Engineer: One tyrosine on a helix of CMP/hydroxymethyl CMP hydrolase meets helix 1, helix 3 and a loop of this 71-residue minibinder.

The target sequence is: MEKREYIEGQLLYIAHPYGGDETNKERVQTYLKMLQAKYPEKTLFSPLHNWGYAPYDKDHQHKPMKDCLEVLQRCNALILCGNWRESRGCNQEYAAAYVMDMQIYEMKPTGEICSIE

The starting binder, our first baseline, is: SSDERFAPKRKYLLILISILEEELAKNPGMGDARNFIEAMKKVLAKGIELTPADKARMKRGFRAFMAEMNQ

Predicted complex (target, then binder):
Amino acid sequence: MEKREYIEGQLLYIAHPYGGDETNKERVQTYLKMLQAKYPEKTLFSPLHNWGYAPYDKDHQHKPMKDCLEVLQRCNALILCGNWRESRGCNQEYAAAYVMDMQIYEMKPTGEICSIE
Amino acid sequence: SSDERFAPKRKYLLILISILEEELAKNPGMGDARNFIEAMKKVLAKGIELTPADKARMKRGFRAFMAEMNQ
Repeated sequence: MEKREYIEGQLLYIAHPYGGDETNKERVQTYLKMLQAKYPEKTLFSPLHNWGYAPYDKDHQHKPMKDCLEVLQRCNALILCGNWRESRGCNQEYAAAYVMDMQIYEMKPTGEICSIE
Repeated sequence: SSDERFAPKRKYLLILISILEEELAKNPGMGDARNFIEAMKKVLAKGIELTPADKARMKRGFRAFMAEMNQ
């Protein structure tokens, strides 16, 4: 069993559900700390912390999502965290990464990282 | 089976299509967005895993859409 999953490239996009719930920022920080410990040489980007200044609005979330996709397409890998399968934003990020043939991983709450593609 | 591997991806691609259609409704003159949505729908109608050619076409379509969004 490998101690650390191999990930090509420098820039990792860390997707986690938000849904207007500020506690999700604390949850993703736990994942970020684990990722920093496992991959200290990688550059981590967390969209939840980057656009938290804008009010969450289901009818107007398109611009933050467009901005997230803009950054995502420049990243080398997508890492999906939390209950991402139930998150519309995470599902959109998954679909975009899949279409772009990016590396896609899932990180479990235990810290285990598994390739999805 | 190829169909079993694609079925979960179909759900996520349909979600992406839904979001893009909302954007197109706000900006109906976005021809590249319209073309990308139609290409995705054609691939989804096949109901099987994307071929390398399908993925390349989708990747080009996504890039054209993003460039159009940024103009």

Analyst: That tyrosine is target Y98. Every structure and outcome here is computed, and none is confirmed by experiment.

Engineer: True or false: L50P, in the binder's loop, weakens predicted binding.

Analyst: False, it becomes far stronger in the prediction, and L50P joins the baseline. Leucine rests against target Y98, while proline only grazes it, and binder F62 gains contact with target Q73. Proline restricts the backbone, so it may help by steadying the loop.

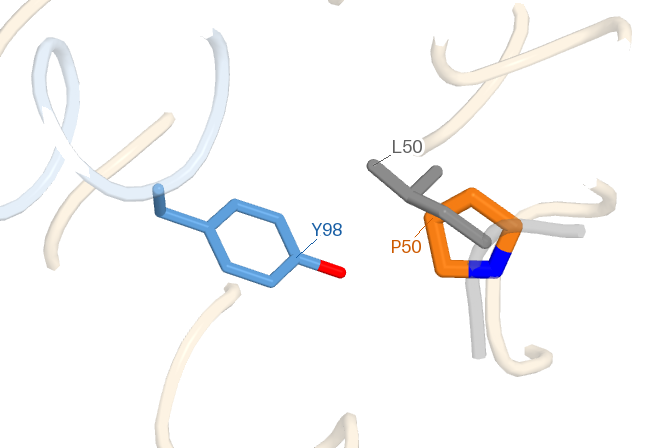
L50P beside target Y98, with the old side chain gray, the new one orange and target residues blue. Throughout, dashed lines are the polar contacts of just the one model drawn; some don't hold up in repeat predictions, and the text doesn't count them.

Engineer: Does the S18F design show enhanced affinity over the baseline?

Analyst: No, predicted affinity is greatly diminished. On helix 1, serine lightly touches target R88, whereas phenylalanine finds no steady partner. A bulky nonpolar ring probably suits this charged neighborhood poorly.

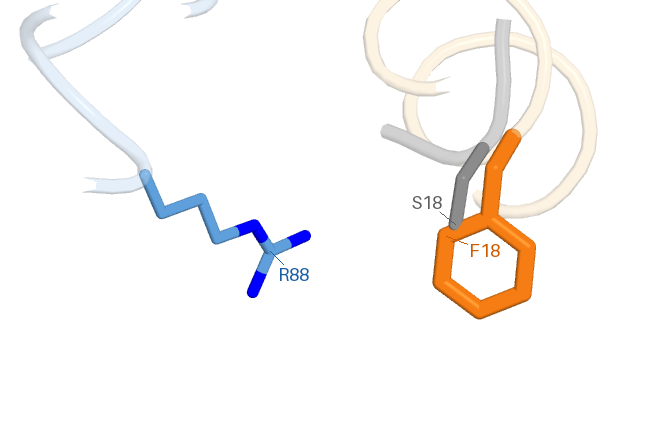
S18F with target R88.

Engineer: Up, down or flat: binding after R63V?

Analyst: Flat, as modelled. The helix 3 arginine only brushes target M100, and valine has no lasting contact, so there seems little to lose. Arginine stays.

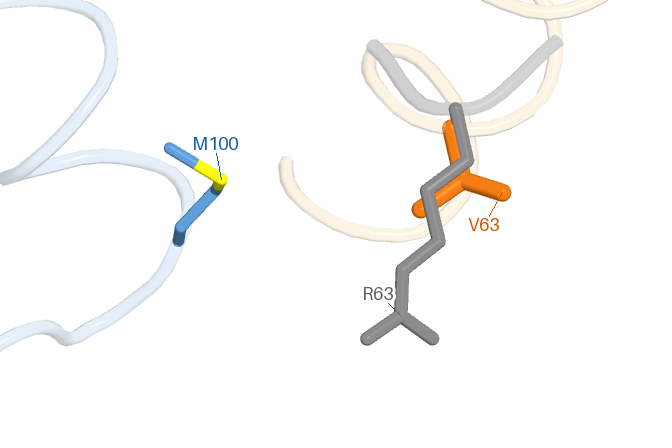
R63V with target M100.

Engineer: Gain, loss or no change from K59W?

Analyst: A large predicted loss. Both side chains lie against target M100 from helix 3, but binder I19 loses target M65. The rigid indole may shift how the binder sits, though the contacts don't establish that.

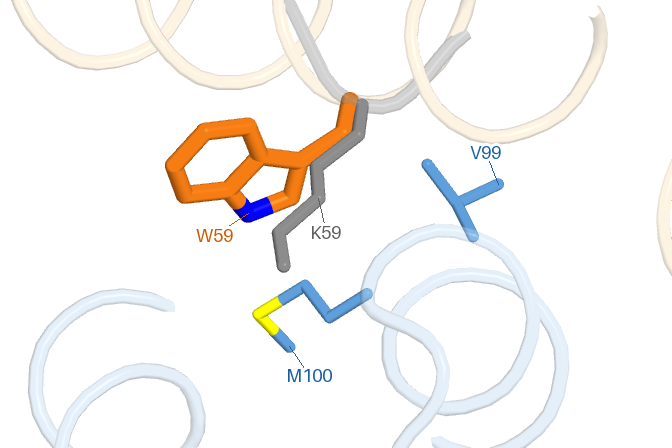
K59W with target V99 and M100.

Engineer: Determine whether binding rises after K59S.

Analyst: No, computed binding falls. Serine only skims target V99 and M100, where lysine presses against M100. Lysine's long, flexible chain plausibly supplies reach that serine lacks, without tryptophan's bulk.

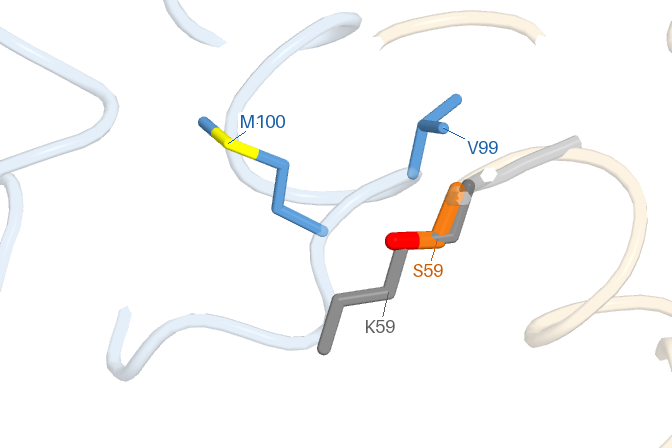
K59S with target V99 and M100.

Engineer: True or false: E23L makes this a weaker binder.

Analyst: False, it is predicted to be stronger. The helix 1 glutamate has no steady target contact, while leucine settles against target H62. Covering that ring with a nonpolar side chain apparently outweighs losing the contact between binder I19 and target M65. The baseline is now L50P/E23L.

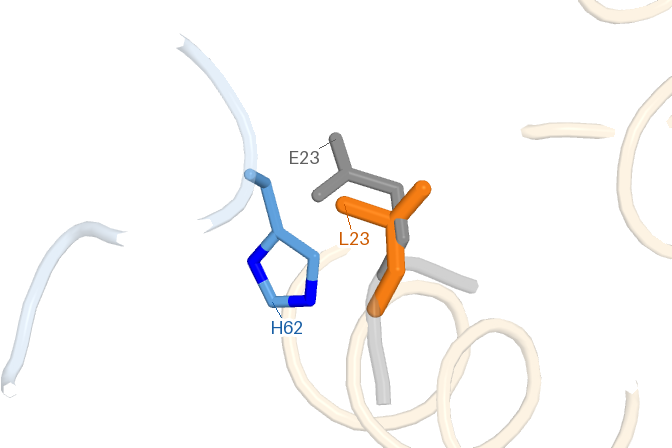
E23L with target H62.

Engineer: Does M69F enhance affinity over that baseline?

Analyst: No, expected affinity is comparable. On helix 3, phenylalanine keeps methionine's contact with target K66 and adds H62. Binder I19 and N70 gain packing against target M65 and K66 respectively, but binder F62 loses target L69. These changes may cancel, and methionine stays.

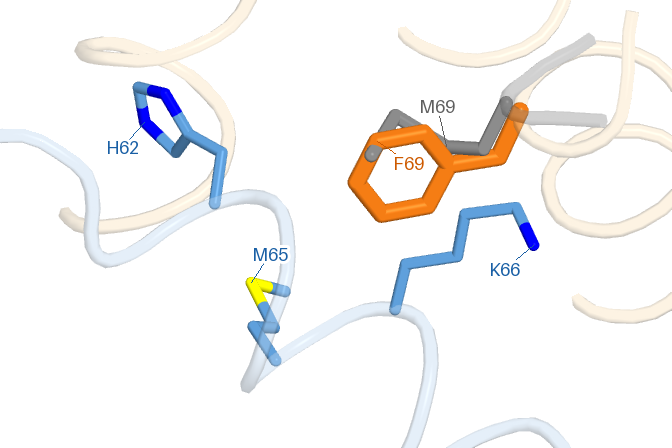
M69F with target H62, M65 and K66.

Engineer: Is binding up, down or flat after S18Q?

Analyst: Flat in the prediction, so serine stays. Glutamine, like serine, makes only glancing contact with target R88. This suggests the position accepts a longer side chain if it is flexible and polar, which phenylalanine is not.

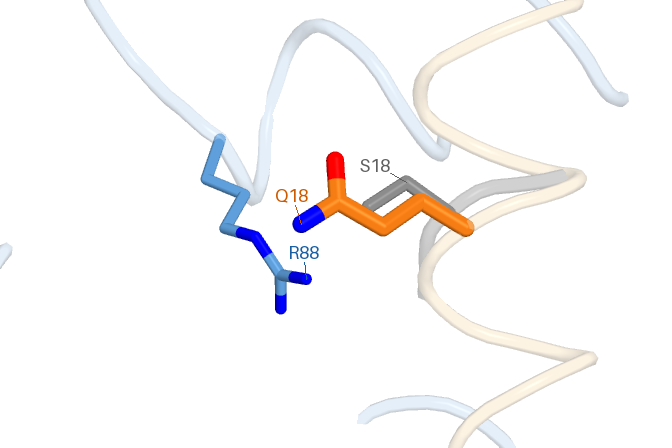
S18Q with target R88.

Engineer: Gain, loss or no change from K9Y?

Analyst: A computed loss. From helix 1, lysine lies along target Y94, Y98 and E117. Tyrosine keeps only Y98, and binder F6 loses its own contact with that ring. Lysine likely fits because its carbon chain can line aromatic rings while its charge complements the glutamate.

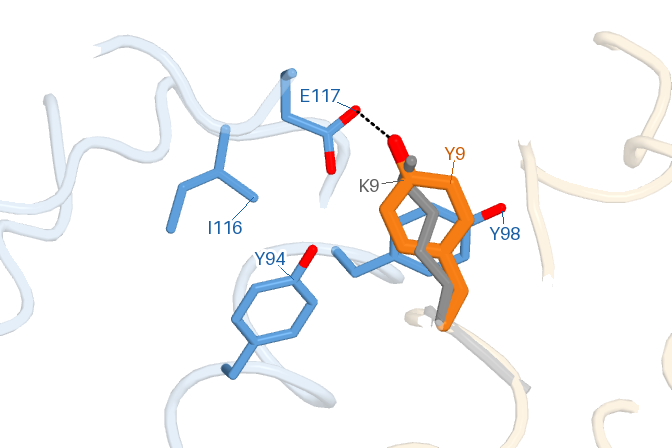
K9Y with target Y94, Y98, I116 and E117.

Engineer: Does binding rise after M66I?

Analyst: No, modelled binding stays flat. The helix 3 methionine spans target L69 and E70, while the shorter isoleucine reaches only L69. The E70 contact appears to matter little, and the baseline is unchanged.

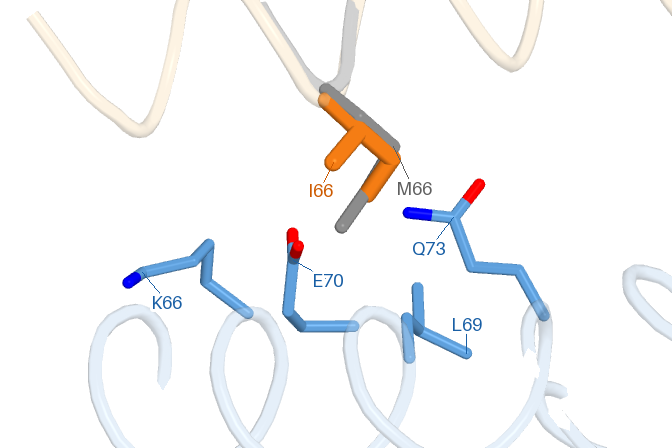
M66I with target K66, L69, E70 and Q73.

Engineer: True or false: L23F weakens binding.

Analyst: False; predicted binding hardly shifts. Phenylalanine sits against target H62 as leucine does, so an aromatic ring seems to offer no advantage there.

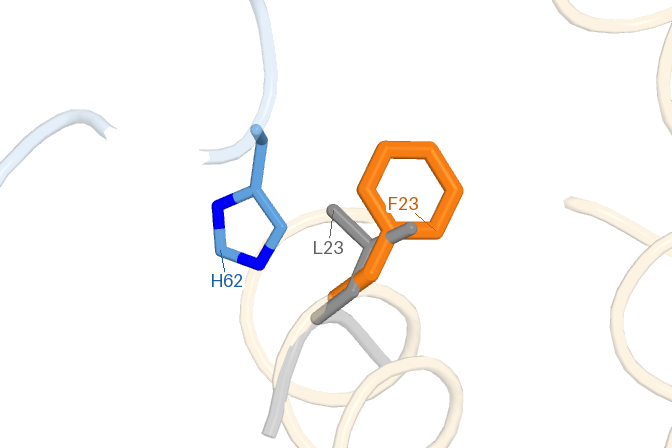
L23F with target H62.

Engineer: Does the M69L design have higher affinity than the baseline?

Analyst: No, its computed affinity is comparable. Either side chain leans on target K66, presumably along the lysine's nonpolar stretch. Methionine remains.

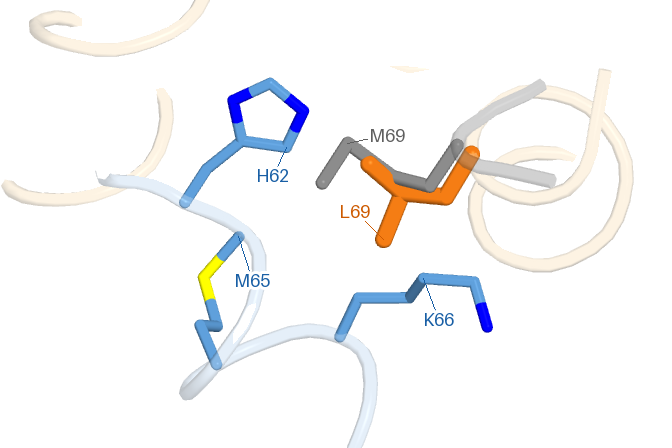
M69L with target H62, M65 and K66.

Engineer: Up, down or flat after L23Y?

Analyst: Predicted binding is flat. Tyrosine preserves the contact with target H62, and binder L20 picks up target M65 without evident benefit. The baseline keeps leucine.

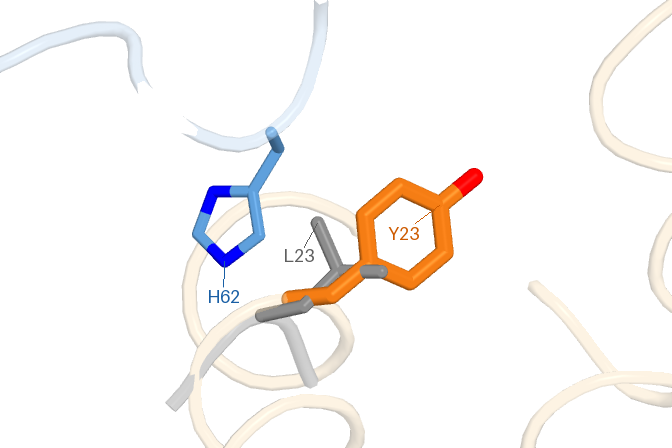
L23Y with target H62.

Engineer: Does K26H bring a gain, a loss or no change?

Analyst: No change is predicted. The helix 1 lysine just grazes target D59, whereas histidine meets target H62. Binder L13, L16 and L23 gain target A95, A96 and K66 respectively, while binder F36 and M58 both lose target V99. It looks like an even trade.

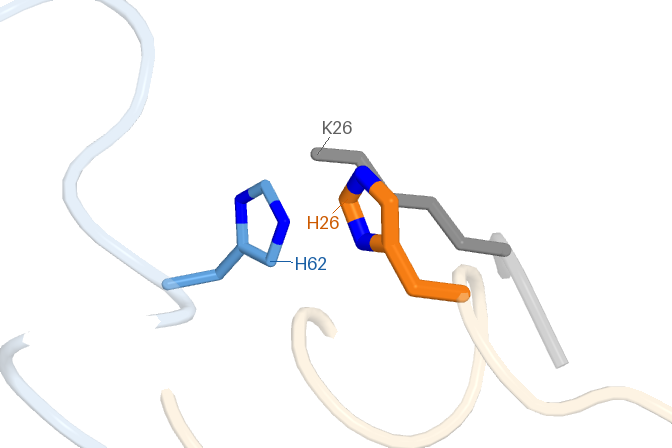
K26H with target H62, the old binder laid onto the new pose.

Engineer: Determine whether binding rises after K26Y.

Analyst: No, it stays flat as modelled. Tyrosine also exchanges the faint target D59 contact for H62. Binder L13, L16 and I19 gain target A95, A96 and M65 respectively, but binder F6 loses target Y98, and binder F36 and M58 lose target V99. Gains again seem to offset losses, and lysine stays.

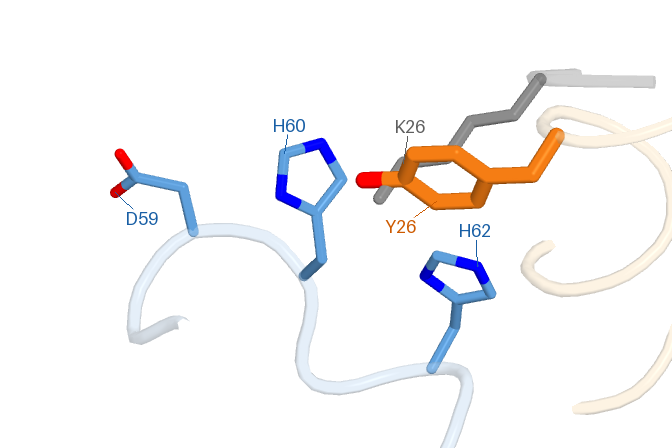
K26Y with target D59, H60 and H62, the old binder laid onto the new pose.

Engineer: True or false: L23T makes the binder weaker.

Analyst: True, it is predicted to be weaker. Threonine scarcely reaches target H62, which leucine, phenylalanine and tyrosine all lie against. It is probably too short and polar to cover the ring.

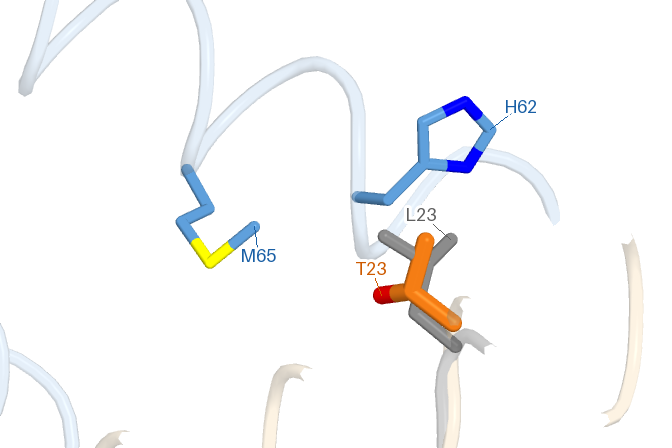
L23T with target H62 and M65.

Engineer: Does Y12A enhance affinity over the baseline?

Analyst: Yes, predicted affinity is enhanced. On helix 1, alanine gives up tyrosine's contact with target W84 but keeps N91, Y94 and A95. Binder K9 and K11 gain hydrogen bonds to the target backbone at I116 and R85 respectively, and binder I15 meets target R88. Removing the ring may let the helix settle closer. Y12A joins the baseline.

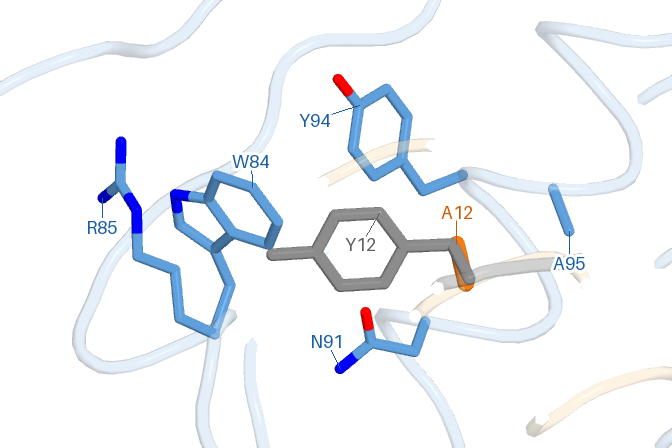
Y12A with target W84, R85, N91, Y94 and A95.

Engineer: Up, down or flat: M69L on this new baseline?

Analyst: Flat again in the prediction. Leucine and methionine both rest on target K66, so they appear interchangeable with or without Y12A. Methionine is retained.

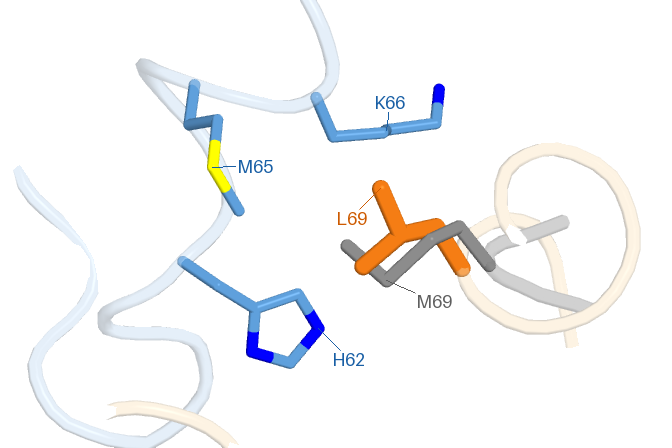
M69L with target H62, M65 and K66.

Engineer: Gain, loss or no change from L13Y?

Analyst: A large loss in expected binding. The helix 1 leucine contacts target Y98. Tyrosine adds target A95 and V99, and binder E49 gains a hydrogen bond to Y98. However, binder F6 loses target Y98, binder K9 loses its hydrogen bond to target I116, and binder K55 loses its packing against target D101. The larger ring may crowd a region that already fits closely.

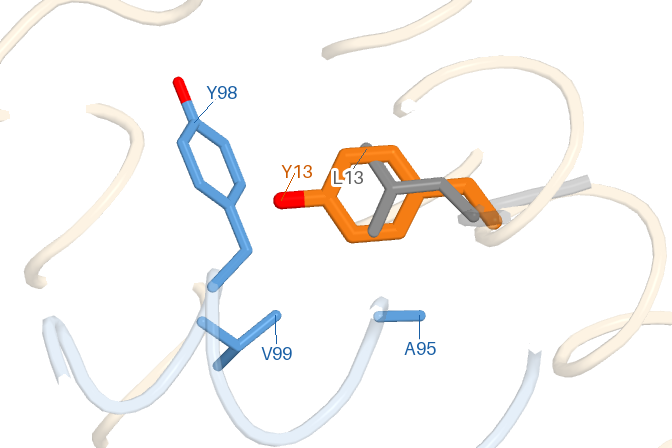
L13Y with target A95, Y98 and V99.

Engineer: Which design ranks highest overall?

Analyst: Y12A/E23L/L50P, which is predicted to bind far better than the start and has a confidently modelled interface.

Its sequence is: SSDERFAPKRKALLILISILEELLAKNPGMGDARNFIEAMKKVLAKGIEPTPADKARMKRGFRAFMAEMNQ

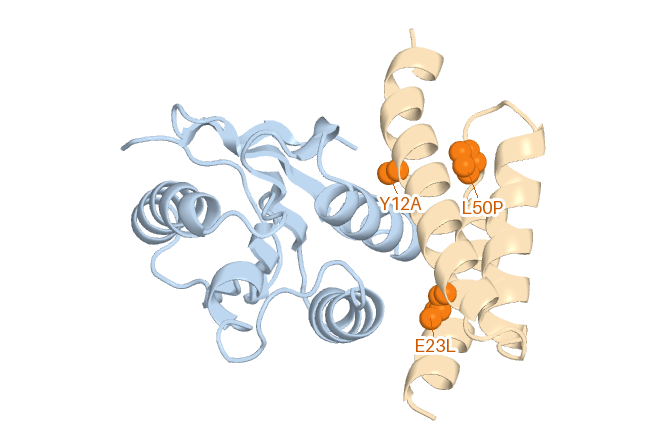
The whole final complex, with the target pale blue, the binder pale orange and side chains that differ from the start as orange spheres.

Engineer: What does this target want from a binder?

Analyst: The predictions favor surrounding target Y98 with binder F6, K9, L13, P50 and K55, while binder F36, M58, K59 and F62 cover the nonpolar patch at target V99 and M100. Salt bridges join binder E22 to target R88 and binder K55 to target D101, although no substitution tests them directly.

On the binder, they favor proline at 50, a small side chain at 12, long flexible lysines at 9 and 59, and leucine or an aromatic ring at 23 to cover target H62. Positions 26, 63, 66 and 69 tolerate the substitutions tried. The predictions argue against the aromatic replacements at 9, 13, 18 and 59, and against short polar side chains at 23 and 59. They give no reward here for a larger side chain that adds contacts at the cost of those around target Y98.